A glutamate on a strand of the target, small ribosomal subunit protein uS7 from Dehalococcoides mccartyi, stands out in a site rich in lysine and arginine. The starting binder, a 126-residue nanobody, gathers its CDR1 and CDR2 loops around this acidic side chain.

Target sequence: MPRRARKFKRAVAPDSRYNSLMLSNFINKLMMHGQKATAQRIVYDAIDIMGKQENKEGLAVFEQGLKNATPFIEVKPRRVGGATYQVPIEVRPDRAQTMAMRWIIKAARKRTGKSMAERLAAEMLEASREQGAAVKKREETHKMAEANRAFVHYRW

Starting nanobody: QVQLQESGGGLVQAGGSLRLSCAASGRSISTFIFGWYRQAPGKEREFVATITSYGGTLYADSVKGRFTISRDNAKNTVYLQMNSLKPEDTAVYYCAALGVKYYGDDDDDFDVELYWGQGTQVTVSS

Backbone model:
């Protein structure tokens, strides 16, 4: 059934401050209960925090963190002759970015600390340095997708 | 319907380099995931490196920083550049191609096509 329509995309307007489609998508995923203005403020404040701490363009830090959390490959189960195998599936770029954004948001929400903007900034700063829970999730996803187990047993 | 042929193996002293090639024929491999695997005598075949159709790469911890996988879709060929070779890298190296045919969403089955080459011997002497 390849007929399922994709729910999230087609013509998303860029965000108002940076004119970035990526940020607009991230704000939408951070948003709770339709409160877009709150989500926007959180993201923009987090970018400002990142820029001050790195003495760089905050958006560049955000983009590097997102890139570092973005997976290439994941596993899906496949049943063959009564056994279940983990088969590596290449992640399409749009889904890969969505997965990274969700991991970052989930990781930021689990952090202890002051404001959500500070928690998001902390997660993204770590991600930009190839660290933090979102990057760890990507690495776990990639380790599960190392294909030797499926290939070794599937060679029937 | 896809045939894989490895080449570039041989004997090299420790610290040396080799470049393996895997030529695919039969049809285009531009949408396939490719991997290199190796099997030392008496051991199970193990993962070395993978490259996705979008260019993402993964490496086994034992080869990270020394090996580089790449692809040239125009030549229907995948490469493994192996630098700083060690005696522990001695093995038969196999190229593998994985095609995935997706029939629906996460609730549906999918099919895979898995092809292996015949292997090429790499021997690293002290």
């Amino acid at each position: 059934m390849p007929r399922r329509a994709r729910k999230f995309k087609r013509a998303v307007a860029p965000d108002s401050r940076y004119n970035s489609l990526m940020l607009s998508n991230f704000i939408n995923k951070l948003m709770m209960h339709g409160q877009k203005a709150t989500a926007q403020r959180i993201v923009y404040d987090a970018i400002d925090i990142m820029g001050k701490q790195e003495n760089k363009e905050g958006l560049a830090v955000f983009e590097q963190g997102l890139k570092n959390a973005t997976p290439f490959i994941e596993v899906k189960p496949r049943r063959v002759g009564g056994a279940t195998y983990q088969v590596p599936i290449e992640v399409r770029p749009d889904r890969a970015q969505t997965m990274a954004m969700r991991w970052i948001i989930k990781a930021a929400r689990k952090r202890t600390g002051k404001s959500m903007a500070e928690r998001l900034a902390a997660e993204m700063l770590e991600a930009s340095r190839e660290q933090g829970a979102a990057v760890k999730k990507r690495e776990e996803t990639h380790k599960m997708a190392e294909a030797n187990r499926a290939f070794v047993h599937y060679r029937w | 319907q896809v045939q894989l042929q490895e080449s570039g193996g041989g004997l090299v002293q420790a610290g040396g380099s080799l470049r393996l090639s895997c030529a695919a024929s039969g049809r285009s491999i531009s949408t396939f995931i490719f991997g290199w695997y190796r099997q030392a005598p008496g051991k199970e075949r193990e993962f070395v490196a993978t490259i996705t159709s979008y260019g993402g790469t993964l490496y086994a911890d034992s080869v990270k920083g020394r090996f580089t996988i790449s692809r040239d879709n125009a030549k229907n060929t995948v490469y493994l550049q192996m630098n700083s070779l060690k005696p522990e890298d001695t093995a038969v190296y196999y190229c593998a191609a994985l095609g995935v045919k997706y029939y629906g969403d996460d609730d549906d089955d999918f099919d895979v096509e898995l092809y292996w080459g015949q292997g090429t011997q790499v021997t690293v002497s002290s």

All structures and binding effects here are computed predictions, not experimental findings. Numbering is sequential along each chain and follows no antibody scheme. The glutamate is target Glu90, which accepts hydrogen bonds from binder Ser53 and Tyr54. Each candidate is built on the incumbent, the best design so far, and compared with it.

Candidate 1 carries Y59H in CDR2, where Tyr59 only grazes target Glu146. In the model, the change seems to do essentially nothing. Histidine makes the same marginal contact, suggesting that neither ring contributes much. The starting design remains the incumbent.

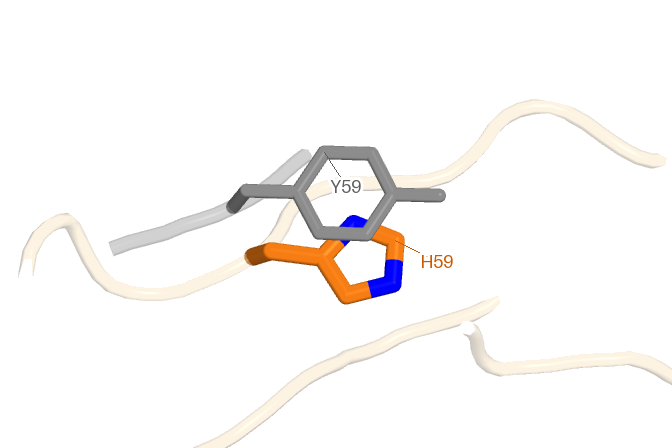
Y59H, with the old side chain gray and the new one orange; target residues, blue in close-ups, are too distant to appear here. In every panel, a dashed line is a polar contact in that particular model; the discussion ignores those that don't recur across predictions.

Candidate 2 makes V100L in CDR3, where Val100 rests against target Ile89. Following this substitution, the binder is predicted to bind far less tightly, and the model cannot place it reliably. Leucine is longer and branches farther from the backbone, so the contact may depend on shape as well as hydrophobicity. Val100 stays.

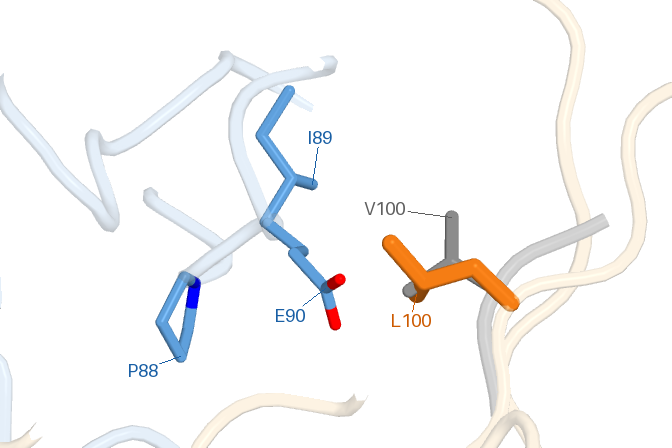
V100L beside target Pro88, Ile89 and Glu90.

Candidate 3 combines Y54W and G56M in CDR2. Tyr54 lies against target Glu90 and Pro93, with a backbone hydrogen bond to the former, while binder Gly56 brushes target Phe72. The computed effect on binding is negative, and the pair is dropped. No dependable pose emerges. The added bulk may crowd the loop, but either substitution could be responsible.

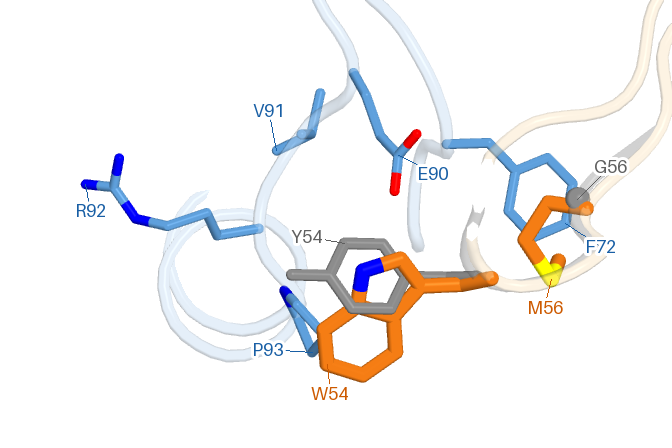
Y54W and G56M laid onto the earlier design's pose, near target Phe72, Glu90 and Pro93.

Candidate 4 introduces D105Y in CDR3, where Asp105 skims target Met1 and Arg4. With tyrosine engineered in, the target is expected to find the binder a largely unchanged partner. The ring meets target Arg6, but binder Tyr37 loses target Phe151 and binder Val112 loses target Tyr154. The gain and losses may cancel, and the incumbent stands.

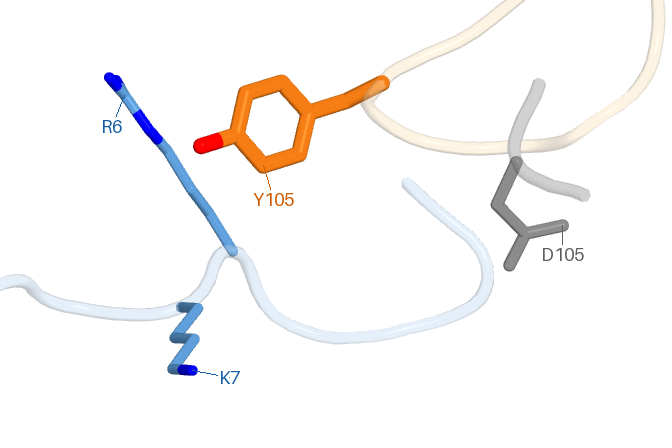
D105Y near target Arg6 and Lys7, with the old binder laid onto the new pose.

Candidate 5 places L58N in CDR2, where Leu58 contacts target Ile73 and His142. Predicted affinity falls sharply relative to the incumbent, and the binding geometry becomes uncertain. Leucine spans a target strand and helix with a nonpolar surface that a polar amide probably cannot replace. Leu58 is retained.

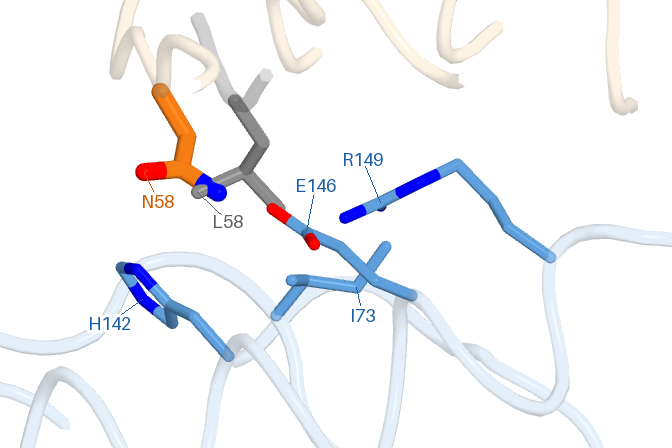
L58N among target Ile73, His142, Glu146 and Arg149.

Candidate 6 carries G56N, at the CDR2 glycine that lightly touches target Phe72. With it, the modelled binder appears to bind more tightly. Asn56 settles against that ring, and binder Thr52 gains a hydrogen bond to target Glu90. A modest side chain plausibly fills space that glycine leaves empty. This candidate becomes the incumbent.

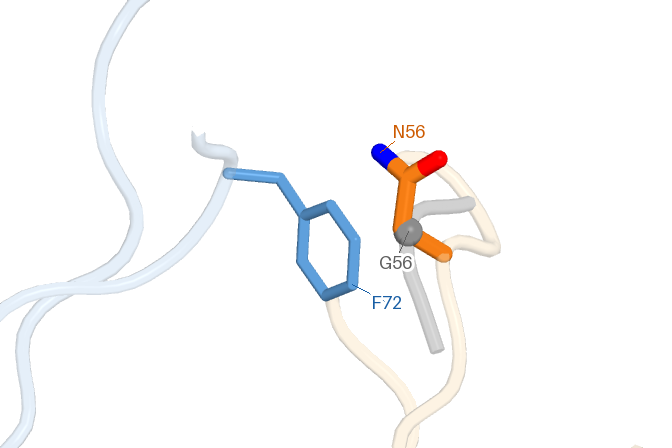
G56N next to target Phe72.

Candidate 7 pairs I33A in CDR1 with G99K in CDR3. Ile33 leans on target Ile89 and Glu90, while binder Gly99 has no stable target contact. The change seems to help predicted binding, and both substitutions carry forward. Ala33 only skims target Glu90, and binder Lys99 finds no lasting partner. Binder Thr50 gains target Ile73, but the hydrogen bonds from binder Thr52 and Tyr54 to target Glu90 disappear, as does the contact of binder Leu98 with target Pro88. A smaller side chain may let the loops resettle, though the contacts do not clearly explain the gain or assign it to either substitution.

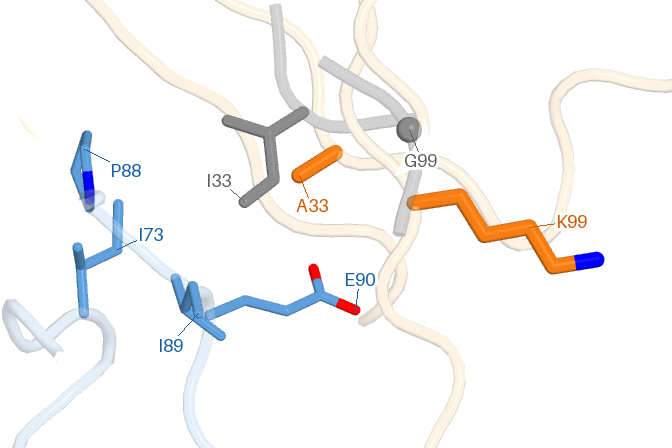
I33A and G99K with target Ile73, Pro88, Ile89 and Glu90.

Candidate 8 joins F34V in CDR1 to V112I in CDR3. Phe34 makes no consistent target contact, and Val112 now sits against target Arg78. Following these substitutions, the binder is predicted to bind more tightly and becomes the incumbent. Ile112 reaches target Arg78, Val87 and Tyr154, although binder Leu114 loses target Trp156. Fuller packing by the extra carbon is a plausible cause, but binder Val34, still without a steady target partner, could act indirectly.

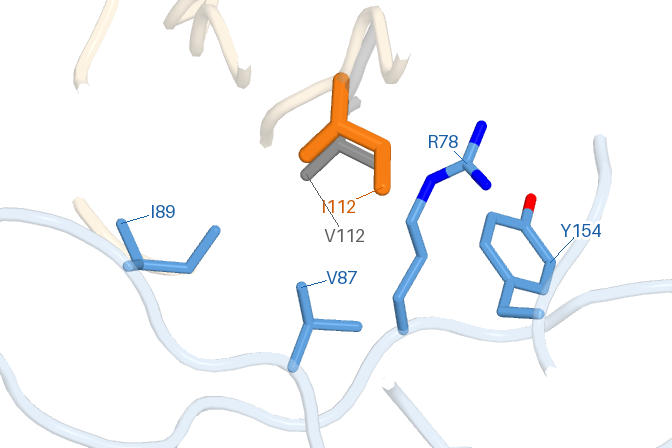
V112I among target Arg78, Val87, Ile89 and Tyr154.

Candidate 9 makes L114D in CDR3, where Leu114 nestles against target Phe151 and Tyr154. The modelled effect on binding is negative, so leucine stays. Asp114 keeps only the tyrosine contact and forms a salt bridge with target Arg78, while binder Asp111 loses its own bridge to that arginine. Binder Asp61 also approaches the like-charged target Glu146. The design apparently gives up hydrophobic packing merely to exchange one salt bridge for another.

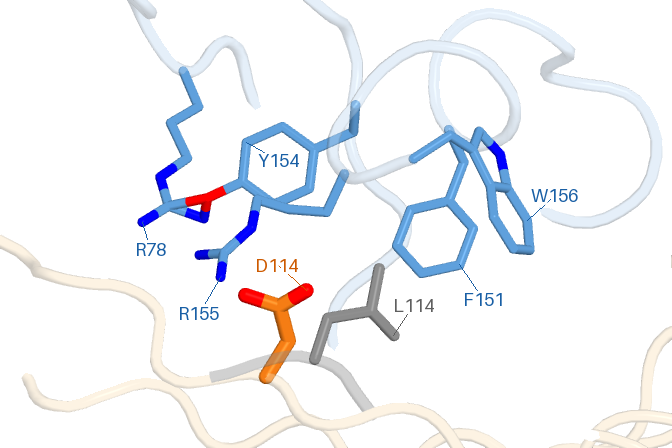
L114D near target Arg78, Phe151 and Tyr154.

Candidate 10 carries T50Y in CDR2 and D105L in CDR3. Thr50 contacts target Ile73, and binder Asp105 now grazes target Lys7 and Arg92. With both engineered in, the target is expected to find the binder a looser partner, and neither is kept. Leu105 meets target Lys9 and makes a backbone hydrogen bond to target Arg92. Binder Tyr50 holds target Ile73, but binder Thr52 loses it. The large ring may displace its neighbour, though the pairing leaves the cause open.

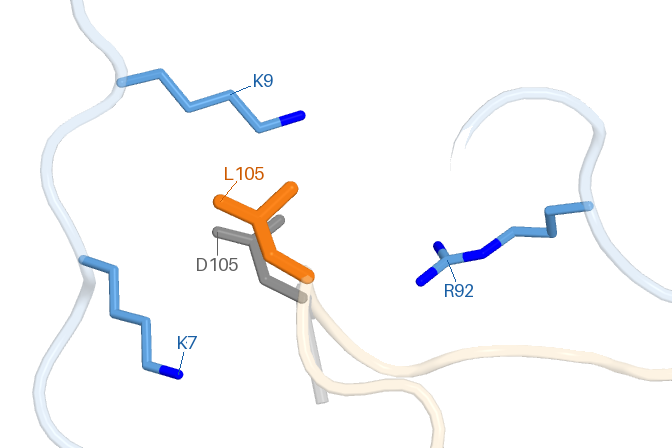
D105L beside target Lys7, Lys9 and Arg92.

Candidate 11 introduces D107E in CDR3. Asp107 forms salt bridges with target Arg92 and Arg95 and a backbone hydrogen bond to target Lys76. Computed affinity roughly matches that of the incumbent, which stays. Glu107 preserves these interactions and adds a bridge to target Lys76, but it nears the acidic target Glu74, and binder Asp108 loses its bridge to the same lysine. The longer side chain seems mostly to redistribute charge pairs.

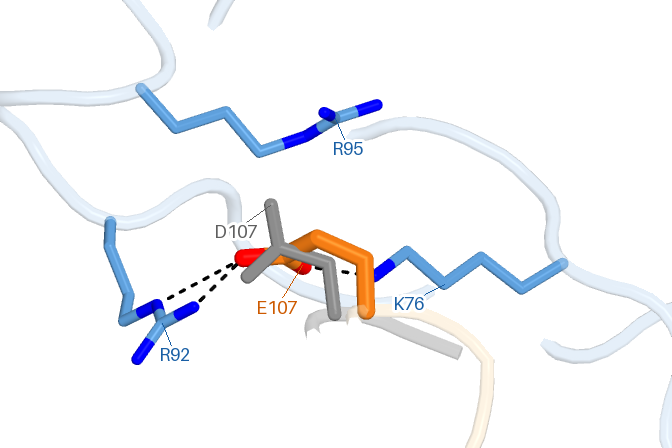
D107E with target Lys76, Arg92 and Arg95.

Candidate 12 combines S53R and L58N in CDR2. Ser53 hydrogen-bonds to target Glu90 through both backbone and side chain, and binder Leu58 lies on target His142 and Glu146. With the pair, the modelled binder appears to bind far less tightly and has no trustworthy placement. L58N already fares badly alone in an earlier background, so the arginine's own effect cannot be read. Both are discarded.

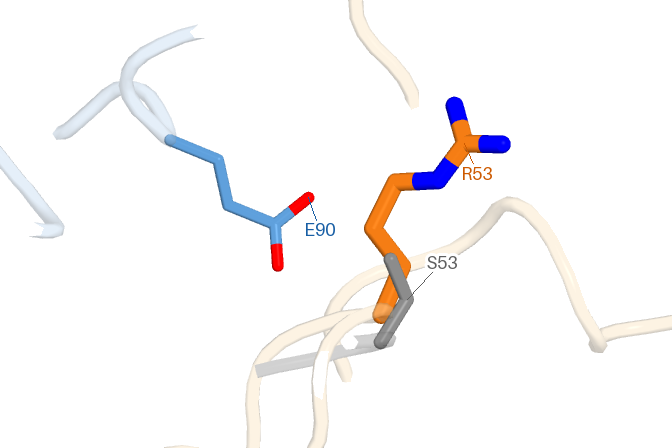
S53R beside target Glu90.

Candidate 13 pairs T52I in CDR2 with Y102T in CDR3. Thr52 touches target Ile73 and Glu90, and binder Tyr102 lies along target Arg92. The change seems to hurt predicted binding severely and is set aside. The pose shifts, Ile52 trades target Ile73 for Phe72, and binder Thr102 has no steady partner. Binder Asp107 also loses its backbone bond to target Lys76. Aromatic rings pack well against arginine, so removing this one may loosen CDR3, but the CDR2 substitution could matter as much.

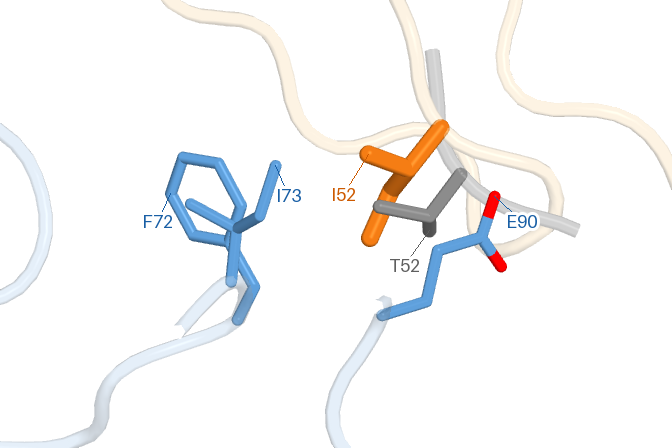
T52I near target Phe72, Ile73 and Glu90.

Candidate 14 makes L98D and D107R in CDR3. Leu98 presses on target Phe151, and binder Asp107 pairs with target Arg92 and Arg95. Following these substitutions, the binder is expected to bind much less tightly, so the incumbent holds. In a shifted pose, Asp98 leaves the ring for a salt bridge with target Arg149, while binder Arg107 brings positive charge close to target Arg92. Lost packing and charge repulsion are both plausible costs.

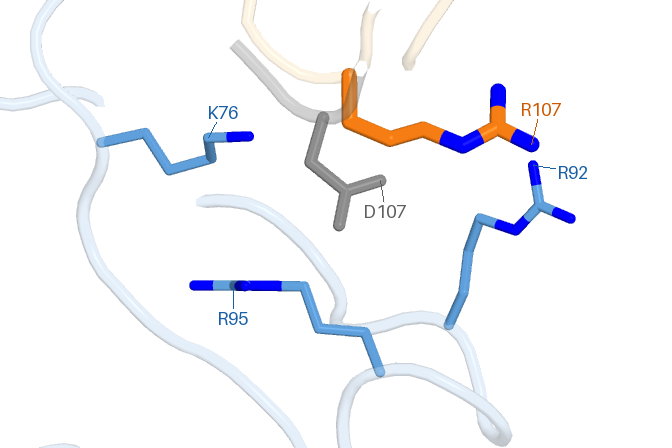
D107R with target Lys76, Arg92 and Arg95.

Candidate 15 carries T52W and D105E. Binder Thr52 sits against target Ile73 and Glu90, while binder Asp105 has only glancing contact with target Lys7 and Arg92. The predicted effect on binding is strongly negative, and neither carries forward. Trp52 adds target Phe72 and binder Glu105 rests on target Lys7, but the pose moves. Binder Phe47, Thr50 and Leu58 lose target Glu146, Ile73 and His142, respectively. The indole may lever this face away, although it is not tested alone.

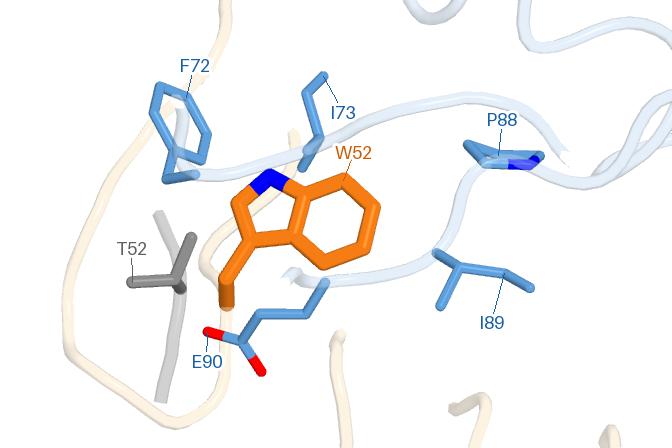
T52W among target Phe72, Ile73, Pro88, Ile89 and Glu90.

Candidate 16 joins L98T and Y102V, at the CDR3 residues that contact target Phe151 and Arg92, respectively. With these engineered in, the target is predicted to find the binder a far looser partner, and the pair is rejected. Binder Thr98 scarcely reaches the phenylalanine, Val102 makes no stable contact, and Asp107 and Asp108 lose their links to target Lys76. The shorter side chains probably leave the loop poorly supported, with each one's share unknown.

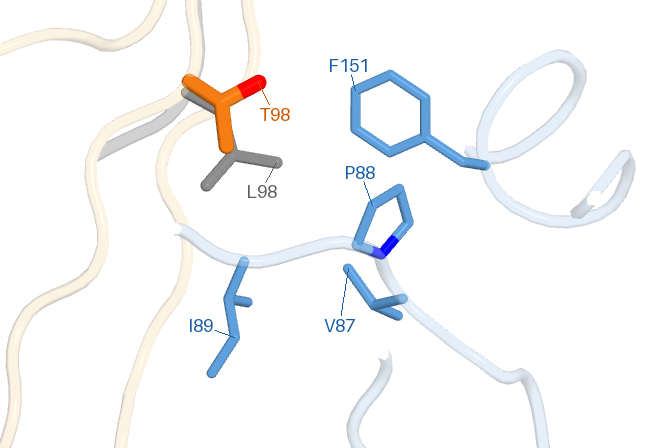
L98T near target Val87, Pro88, Ile89 and Phe151.

Candidate 17 introduces D107W, replacing the CDR3 aspartate that bridges to target Arg92 and Arg95. Modelled affinity is about level with the incumbent, which is kept. The salt bridges go, but Trp107 lies against target Asp94, Arg95 and Thr98 and hydrogen-bonds to the first of these. Binder Gly104 also gains a backbone bond to target Arg92. The new contacts apparently compensate, so negative charge does not seem essential here.

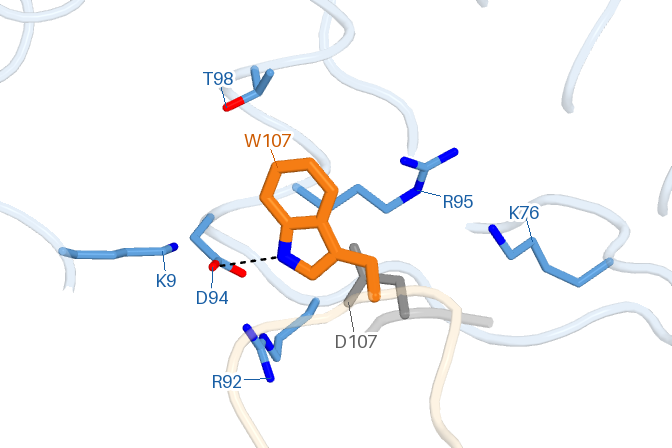
D107W with target Arg92, Asp94, Arg95 and Thr98.

The best design overall is candidate 8, which carries I33A, F34V, G56N, G99K and V112I and is predicted to bind far better than the start.

Final nanobody: QVQLQESGGGLVQAGGSLRLSCAASGRSISTFAVGWYRQAPGKEREFVATITSYGNTLYADSVKGRFTISRDNAKNTVYLQMNSLKPEDTAVYYCAALKVKYYGDDDDDFDIELYWGQGTQVTVSS

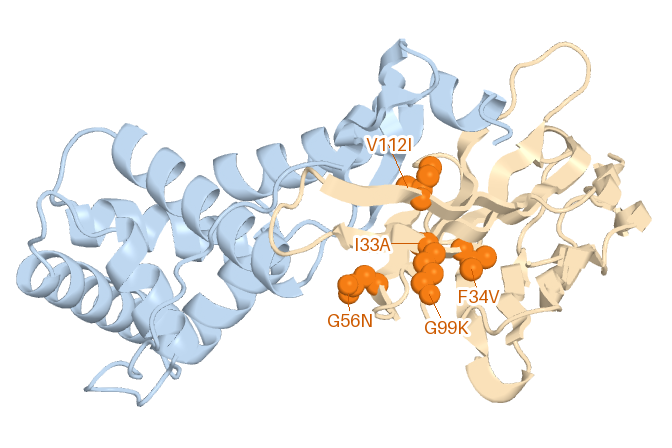
The whole final complex, with the target pale blue, the binder pale orange and the side chains that differ from the start as orange spheres.

Around target Glu90, the predictions favor compact binder residues: Ala33, Thr52 and a hydrogen-bonding Ser53, with Tyr54 alongside and Thr50 on target Ile73. Support for these comes from contacts and paired substitutions. Single substitutions more directly favor binder Asn56 against target Phe72, a nonpolar binder Leu58 against the helix bearing target His142, and a short, branched binder Val100 on target Ile89.

The predictions also favor hydrophobic cover for target Phe151, supplied by binder Tyr37, Leu98, Leu114 and Trp116, with binder Ile112 extending it to target Val87 and Tyr154. The basic target residues Lys76, Arg78, Arg92 and Arg95 are met by binder Asp107, Asp108 and Asp111 and by the ring of binder Tyr102. The binder tolerates glutamate or tryptophan at 107, histidine at 59 and tyrosine at 105, with no clear gain.

The predictions argue against asparagine at binder position 58, leucine at 100 and aspartate at 114. With less certainty, because the substitutions come in pairs, they also disfavor bulkier residues at 50, 52 and 54, short polar residues at 98 and loss of the ring at 102. In these models, designs that trade hydrophobic packing on target Phe151 for a new salt bridge come out behind.